Designing a nanobody against an Acetobacteraceae lysozyme

The target was a lysozyme from Acetobacteraceae, possibly one domain of a larger protein. The site combined its N-terminal helix, a helix near its C-terminus and the tail that follows. All structures and effects on binding were computed predictions, not measurements.

Target sequence: MDTSHLAFALISHFEGCRLKPYRCPAGRWSIGYGATRLMDGSAVSQTTKPLTQSDADTLLRRNIATLNDQVAALTAGHALQPYQMAALISFSYNVGITGLKTSTLLRRLLMDDLQGAADEFLRWDKMHLADGSVMESPGLLRRREAERSMFLGQNARS

Starting nanobody, numbered sequentially rather than by an antibody scheme: QVQLVESGGGLVQPGGSLRLSCVDSRSLLVLANANWYRQAPGKERELVAALSFRGGIKYADSVKGRFTISRDNAKNTVYLQMRDLKPEDTAVYYCNLEFPFLPEEDPWGQGTQVTVSS

The predicted pose of the binder on its target:
Amino acid sequence: MDTSHLAFALISHFEGCRLKPYRCPAGRWSIGYGATRLMDGSAVSQTTKPLTQSDADTLLRRNIATLNDQVAALTAGHALQPYQMAALISFSYNVGITGLKTSTLLRRLLMDDLQGAADEFLRWDKMHLADGSVMESPGLLRRREAERSMFLGQNARS
Amino acid sequence: QVQLVESGGGLVQPGGSLRLSCVDSRSLLVLANANWYRQAPGKERELVAALSFRGGIKYADSVKGRFTISRDNAKNTVYLQMRDLKPEDTAVYYCNLEFPFLPEEDPWGQGTQVTVSS
């Protein structure tokens, strides 16, 4: 089972895909599966040309490859299964690699407290809006629950 | 949001072969347990073949040795290869995905008719 395929499926499910530029809830210009930069590294803007679906998929795969390297560096010395890596990649795509780097989640993982690390996903359910306000998001919690379940290798249902 | 489209059904003579396909439009197959069910007229829907997320395979006793379930994650497609078809295999065949990590998503296809008669 391939880490990249797992991460792609999980991220694409929760991010959705828009082929034209749009404003995310935090007010950033975004395209595809929530990307803020194009393949050439330029920032997404109101005037960014629409992507094809193939372009959006390729961009997401590139971003997943980058995150895979970054997550692997942060978890060096710990053998993680592909589904554990994919959960961390999906988490980091949404909250940023710095969010993972400074998280209690990562600290517990590095201490081999896998259950404790898994439970930390659930604490990341806040949406930071463009006006500076913060709100709990049931949608983010559902995503965190899916990421936690994948990290543990458990079915979400009995 | 996940949509499944079955194809490959049709009319076939006893002893013939068909390959059913089920395409997942949202590219979520890699996250799923994949199942084929069938329903003959006047009968309850029954499991024919299952392919778990982790690769485990299960077949109904009536199709063992004749049917093969497989997947191609790159094409987001699940297959049911049916060989040595018999009149009792006549049914509407349904593709179903179960998502162990996504509790709200257990989509079904619309079904594809398989008819085995001379």

In the starting model, CDR1 lay along the target's first helix through Leu28, Val30 and Leu31. From CDR2, Phe53 touched target Met1 and Arg54 hydrogen-bonded to the backbone of target Gly153. In CDR3, Leu102 met the first helix and Phe101 the C-terminal one, while Pro100, Pro103 and Asp106 held the tail.

The first variant combined the nanobody replacements Leu31Val, Phe101Leu, Pro103Thr and Asp106Glu. Leu31 had touched target Ala9, Phe101 target Ser149 and Met150, and the other two target Arg157. Predicted binding was reduced. No reliable pose emerged, and the loss could not be assigned to one replacement.

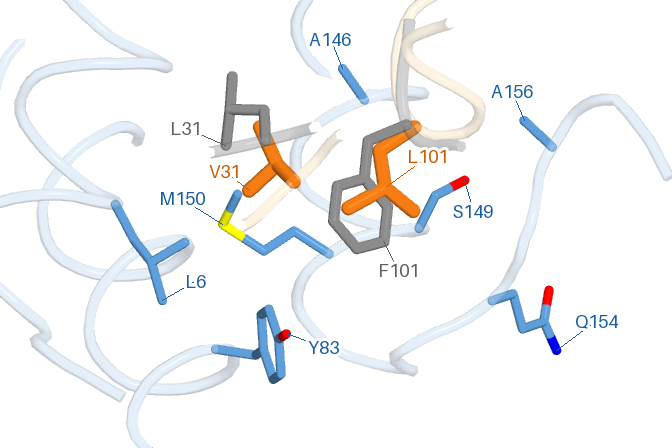
Phe101Leu and Leu31Val near target Leu6, Ser149 and Met150, with old side chains gray, new ones orange and target residues blue. In every panel, a dashed line is a polar contact in that particular model; the description keeps to bonds found in a majority of the models.

Leu28Met, Leu31Gly, Leu102Val and Pro103Leu changed three leucines covering target Ala9, His13 and Phe14, plus the proline whose backbone bonded to target Arg157. Predicted affinity decreased, and the nanobody's placement became uncertain. Shrinking two leucines may have removed needed nonpolar surface.

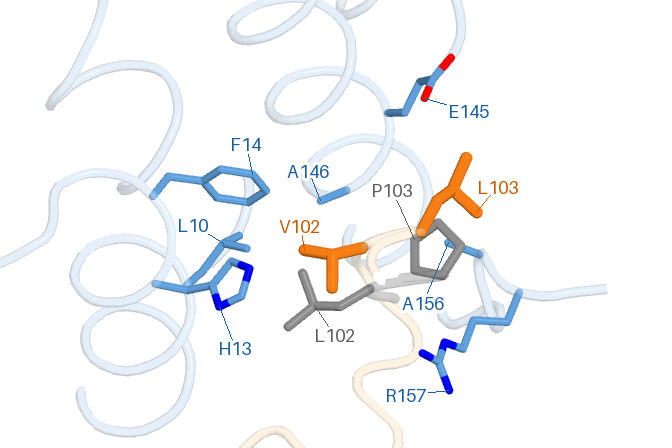
Leu102Val and Pro103Leu beside target His13, Phe14 and Arg157.

Asn33Asp put a charge on a CDR1 residue with no steady target partner. Predicted binding was unchanged. Asp33 found no partner either, and although the backbones of nanobody Leu102 and Glu104 gained hydrogen bonds to target Arg157, the starting design remained the incumbent, the best so far.

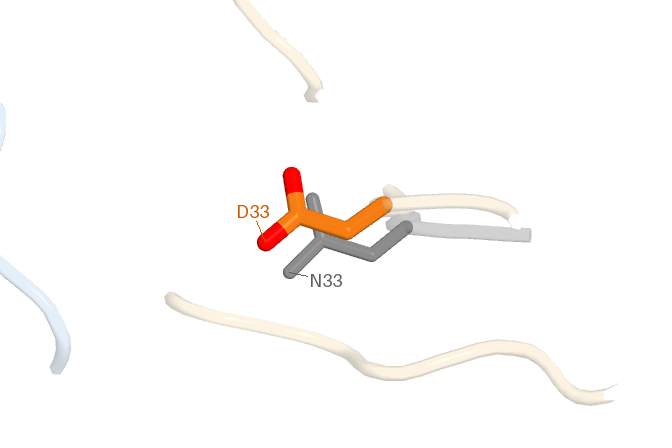
Asn33Asp, with no target residue close enough to draw.

Leu31Phe enlarged the side chain resting on target Ala9. It was predicted to destabilize the complex, and no convincing pose was found. Packing against an alanine brings a helix close, so there was probably little room for a rigid ring.

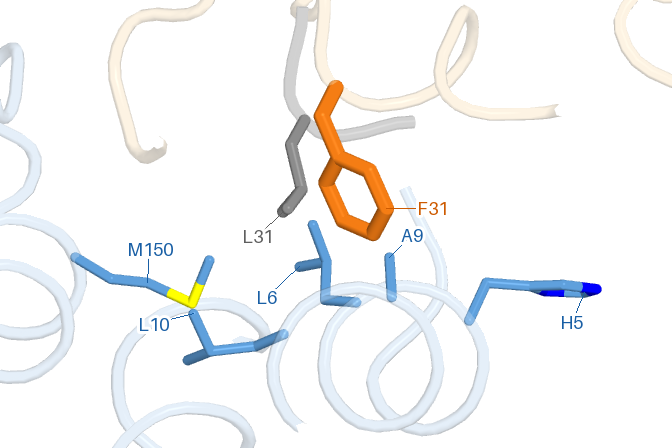
Leu31Phe facing target Leu6, Ala9 and Leu10.

Next came Val30Ile, Phe101Trp, Pro103Thr and Glu104Arg. Val30 had rested on target His5 and Leu6, Phe101 on the C-terminal helix and Pro103 at target Arg157, while Glu104 had no steady contact. The variant was inferior by the score and could not be placed reliably. Added bulk and the charge reversal were both possible causes.

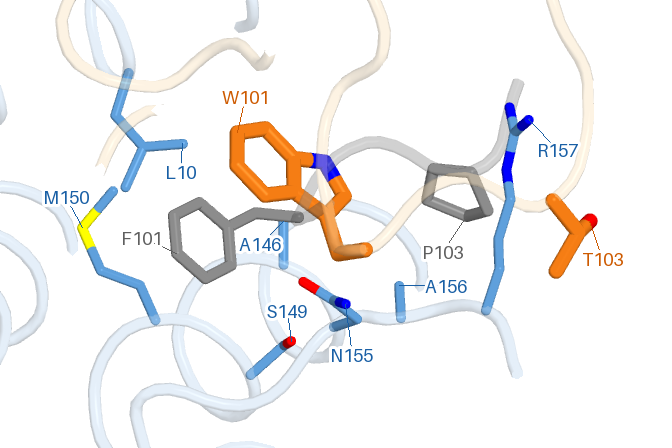
Phe101Trp and Pro103Thr, laid onto the earlier design's pose, near target Ser149, Met150 and Arg157.

Pro100Leu replaced the proline lying against target Asn155. Predicted affinity stayed about level, and the incumbent was kept. Leu100 preserved that contact and added a backbone-to-backbone hydrogen bond with target Ala156, plausibly through the amide hydrogen that proline lacks. Nanobody Glu104 also reached target His13 and Arg157, without net benefit.

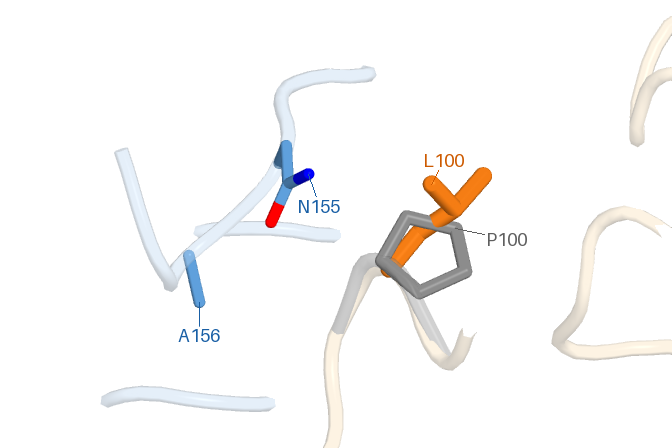
Pro100Leu alongside target Asn155 and Ala156.

Phe101Val removed the ring covering target Ser149 and Met150. This variant was predicted to bind more weakly and had no dependable pose. A short, branched valine probably could not reach across the surface that phenylalanine had covered.

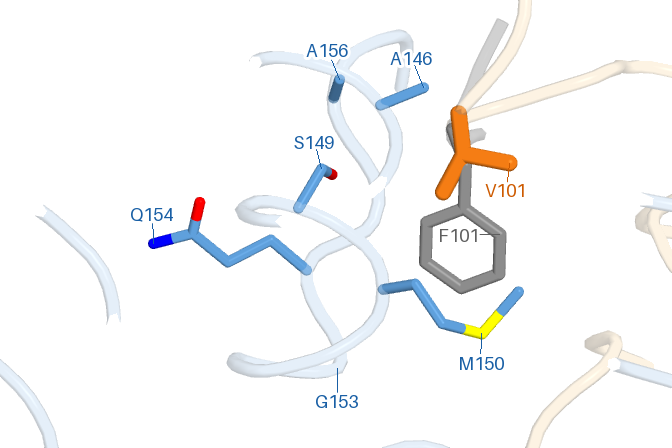
Phe101Val near target Ala146, Ser149 and Met150.

Val30His put an imidazole where valine had met target His5 and Leu6. Predicted binding was reduced, leaving the docking uncertain. Histidine is larger and more polar, and either property could have spoiled a close fit against the leucine.

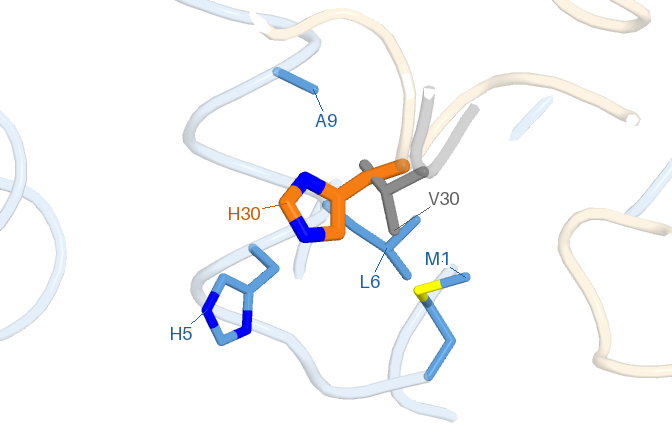
Val30His among target Met1, His5, Leu6 and Ala9.

Pro103Arg placed a long, positive side chain where proline had offered a backbone hydrogen bond to target Arg157. Predicted affinity increased greatly, and this variant became the incumbent. Arg103 lay against target Arg142 and formed a salt bridge with target Glu145. Nanobody Phe53 and Arg54 picked up target Tyr83 and Phe101 reached target Ala146, while Leu28 left target His13. The charge pairing probably helped, though removing the proline may also have let the loop settle better.

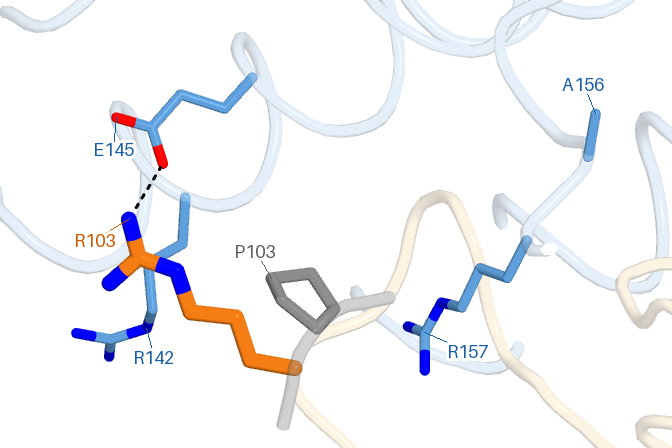
Pro103Arg with target Arg142, Glu145, Ala156 and Arg157.

On that background came Asn33Asp, Ala34Leu, Arg54Phe and Pro100Phe. Asn33 had only grazed the target's tail and Ala34 had no steady contact; Arg54 had hydrogen-bonded to target Tyr83 and Gly153, and Pro100 had touched target Asn155. Predicted binding improved, and all four were carried forward.

Phe54 rested on target Tyr83 and Gly153 without the hydrogen bonds. Phe100 covered target Gln154 and Asn155 and bonded backbone to backbone with target Ala156, while Asp33 and Leu34 had no steady partners. Among other adjustments, nanobody Arg103 traded its salt bridge for a hydrogen bond to the target Ala156 backbone, so that bridge appeared dispensable. The new rings may have supplied the gain, but neither was tested alone.

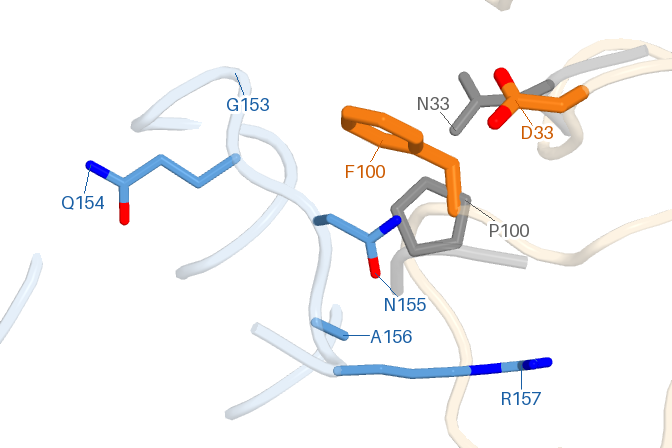
Pro100Phe and Asn33Asp with the target segment from Gly153 to Arg157.

Phe101Trp, now by itself, enlarged the ring on target Ser149, Met150 and Gly153. It was predicted to destabilize the complex severely. Tryptophan touched the same residues, so the contacts did not explain the loss. Taken with the valine result, it suggested a surface closely matched to phenylalanine's size.

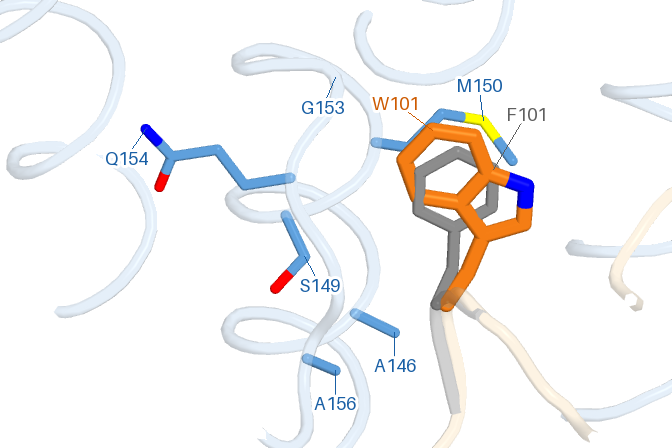
Phe101Trp against target Ser149, Met150 and Gly153.

Phe99Trp enlarged a ring that only brushed target Asn155 and Arg157. The variant was predicted to bind more tightly and became the incumbent. Trp99 remained just as peripheral, and nanobody Phe101 lost its contact with target Gly153, so the contacts offered no explanation. The indole may instead have supported the conformation of CDR3.

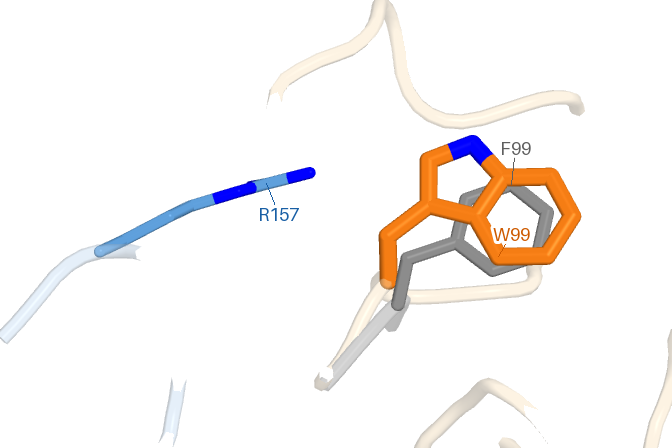
Phe99Trp near target Arg157.

Leu28Asn, Leu102Phe, Glu104Asn and Asp106Tyr were then combined. The leucines had covered target Ala9, His13 and Phe14, Glu104 had hydrogen-bonded to target His13 and Arg157, and Asp106 had formed a salt bridge with that arginine. Predicted affinity decreased sharply, with no trustworthy pose. Losing both carboxylates while disturbing the helix packing was a plausible cause, though the effects could not be separated.

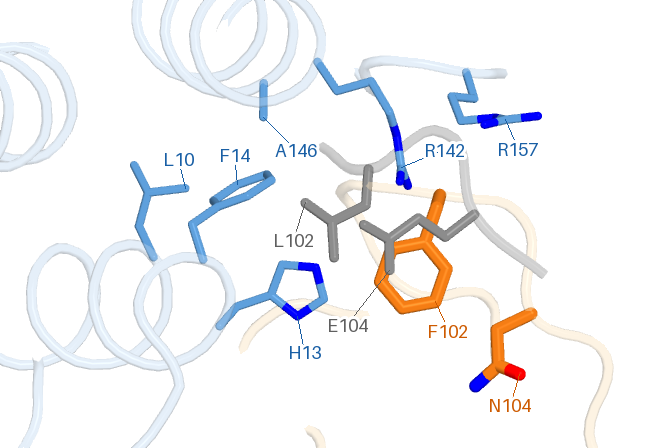
Leu102Phe and Glu104Asn beside target His13, Phe14 and Arg157.

Leu28Asp exchanged the leucine on target Ala9 and His13 for a short acid. Predicted binding was greatly reduced. Asp28 made no steady contact and the pose shifted: despite some new contacts elsewhere, nanobody Phe101 came off target Ser149 and Met150. A carboxylate is costly to bury, and the leucine had probably helped position the whole nanobody.

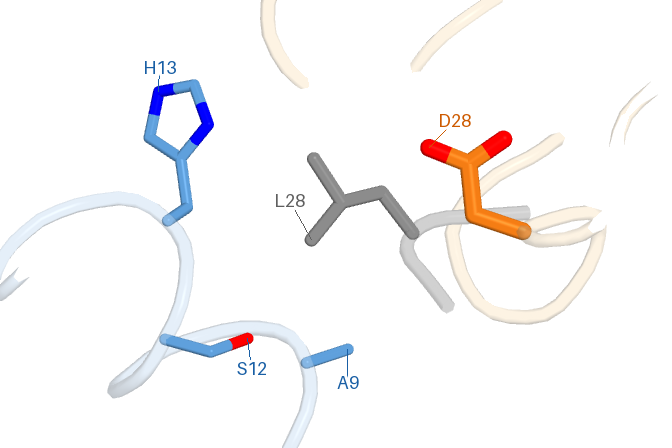
Leu28Asp facing target Ala9, Ser12 and His13.

Phe100Trp widened the ring lying along target Gln154 and Asn155. The variant was inferior to the incumbent by the score. Both that packing and the backbone bond to target Ala156 survived, leaving no evident cause; perhaps the indole added bulk that the tail could not use.

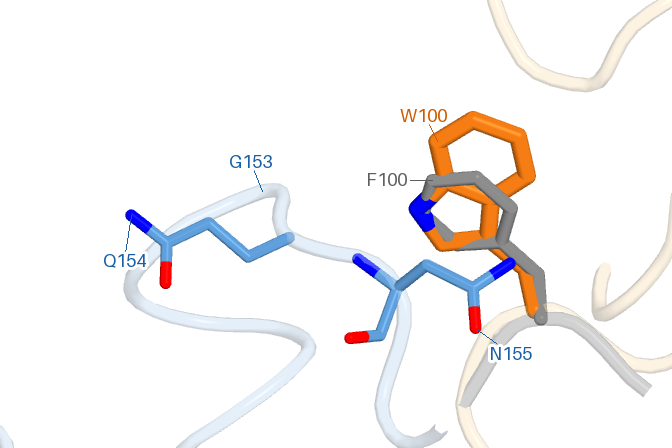
Phe100Trp alongside target Gly153, Gln154 and Asn155.

Val30Ser introduced a small hydroxyl side chain where valine had touched target Met1, His5 and Leu6. The nanobody was predicted to bind far more weakly and had no well-defined placement. Since both a smaller and a larger polar residue had lost ground here, nonpolar character probably mattered.

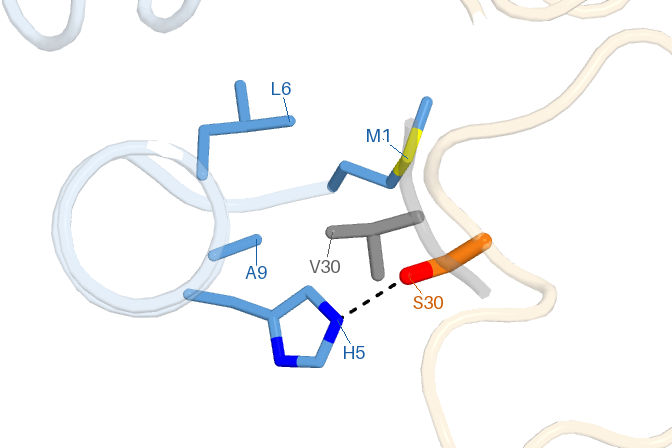
Val30Ser among target Met1, His5 and Leu6.

Phe54Pro replaced the CDR2 ring resting on target Tyr83 and Gly153. Predicted affinity decreased steeply, and the docking was unresolved. Proline lacks the reach of either phenylalanine or the original arginine, and its constrained backbone may also have distorted the loop.

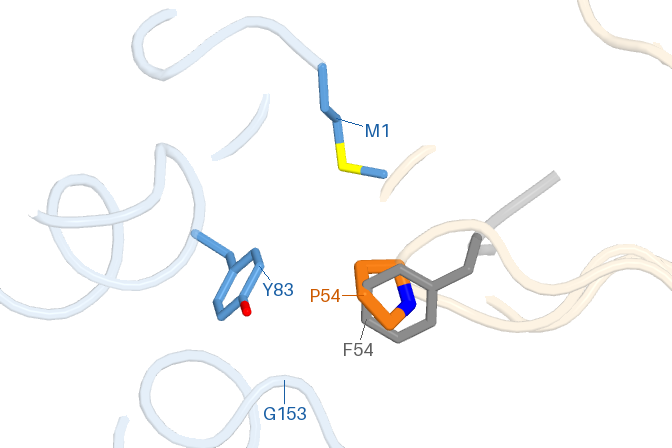
Phe54Pro near target Met1, Tyr83 and Gly153.

Arg26Phe, Leu28Phe, Phe100Tyr and Phe101Leu altered two loops together. Arg26 had skimmed target Ser12 and His13, Leu28 had covered target Ala9 and His13, and the two phenylalanines had held the tail and C-terminal helix. The variant was far inferior by the score and gave no reliable pose. Losing Phe101 was a reasonable suspect, given its other replacements, but the new CDR1 rings could also have interfered.

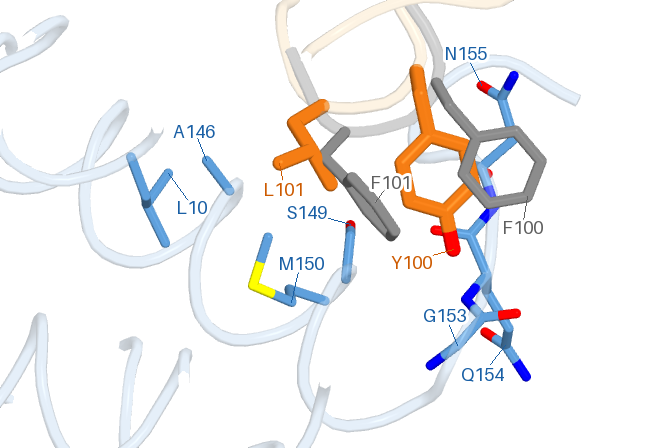
Phe100Tyr and Phe101Leu with target Ser149, Met150, Gln154 and Asn155.

The best design overall was therefore the incumbent established by Phe99Trp, which also carried Asn33Asp, Ala34Leu, Arg54Phe, Pro100Phe and Pro103Arg. It had a confidently modelled interface and was predicted to bind far more tightly than the start.

Final sequence: QVQLVESGGGLVQPGGSLRLSCVDSRSLLVLADLNWYRQAPGKERELVAALSFFGGIKYADSVKGRFTISRDNAKNTVYLQMRDLKPEDTAVYYCNLEWFFLREEDPWGQGTQVTVSS

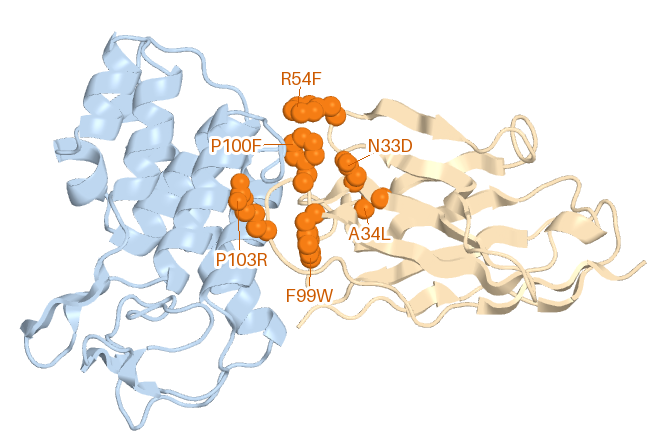
The final complex, with the target pale blue, the nanobody pale orange and side chains that differ from the start as orange spheres.

Along the target's first helix, the predictions favored medium-sized aliphatic side chains: nanobody Leu28 on target Ala9 and His13, Val30 on target Met1, His5 and Leu6, and Leu31 on target Ala9 and Leu10. Leu102 completed this strip on target His13 and Phe14, though it was never varied alone. Elsewhere they favored phenylalanine, most clearly at nanobody position 101 over target Ser149 and Met150, and less exclusively at 100 along target Gln154 and Asn155 and at 54 against target Tyr83 and Gly153.

Around the tail, the favored contacts were polar. Arginine at nanobody position 103 gave the largest predicted gain and ended up bonded to the target Ala156 backbone. Nanobody Glu104 and Asp106 engaged target His13 and Arg157, although their separate worth was untested, and tryptophan helped at the peripheral position 99. The predictions argued against polar residues at nanobody position 30, an acid at 28, a ring at 31, proline at 54, tryptophan at 100, and either shrinking or enlarging Phe101.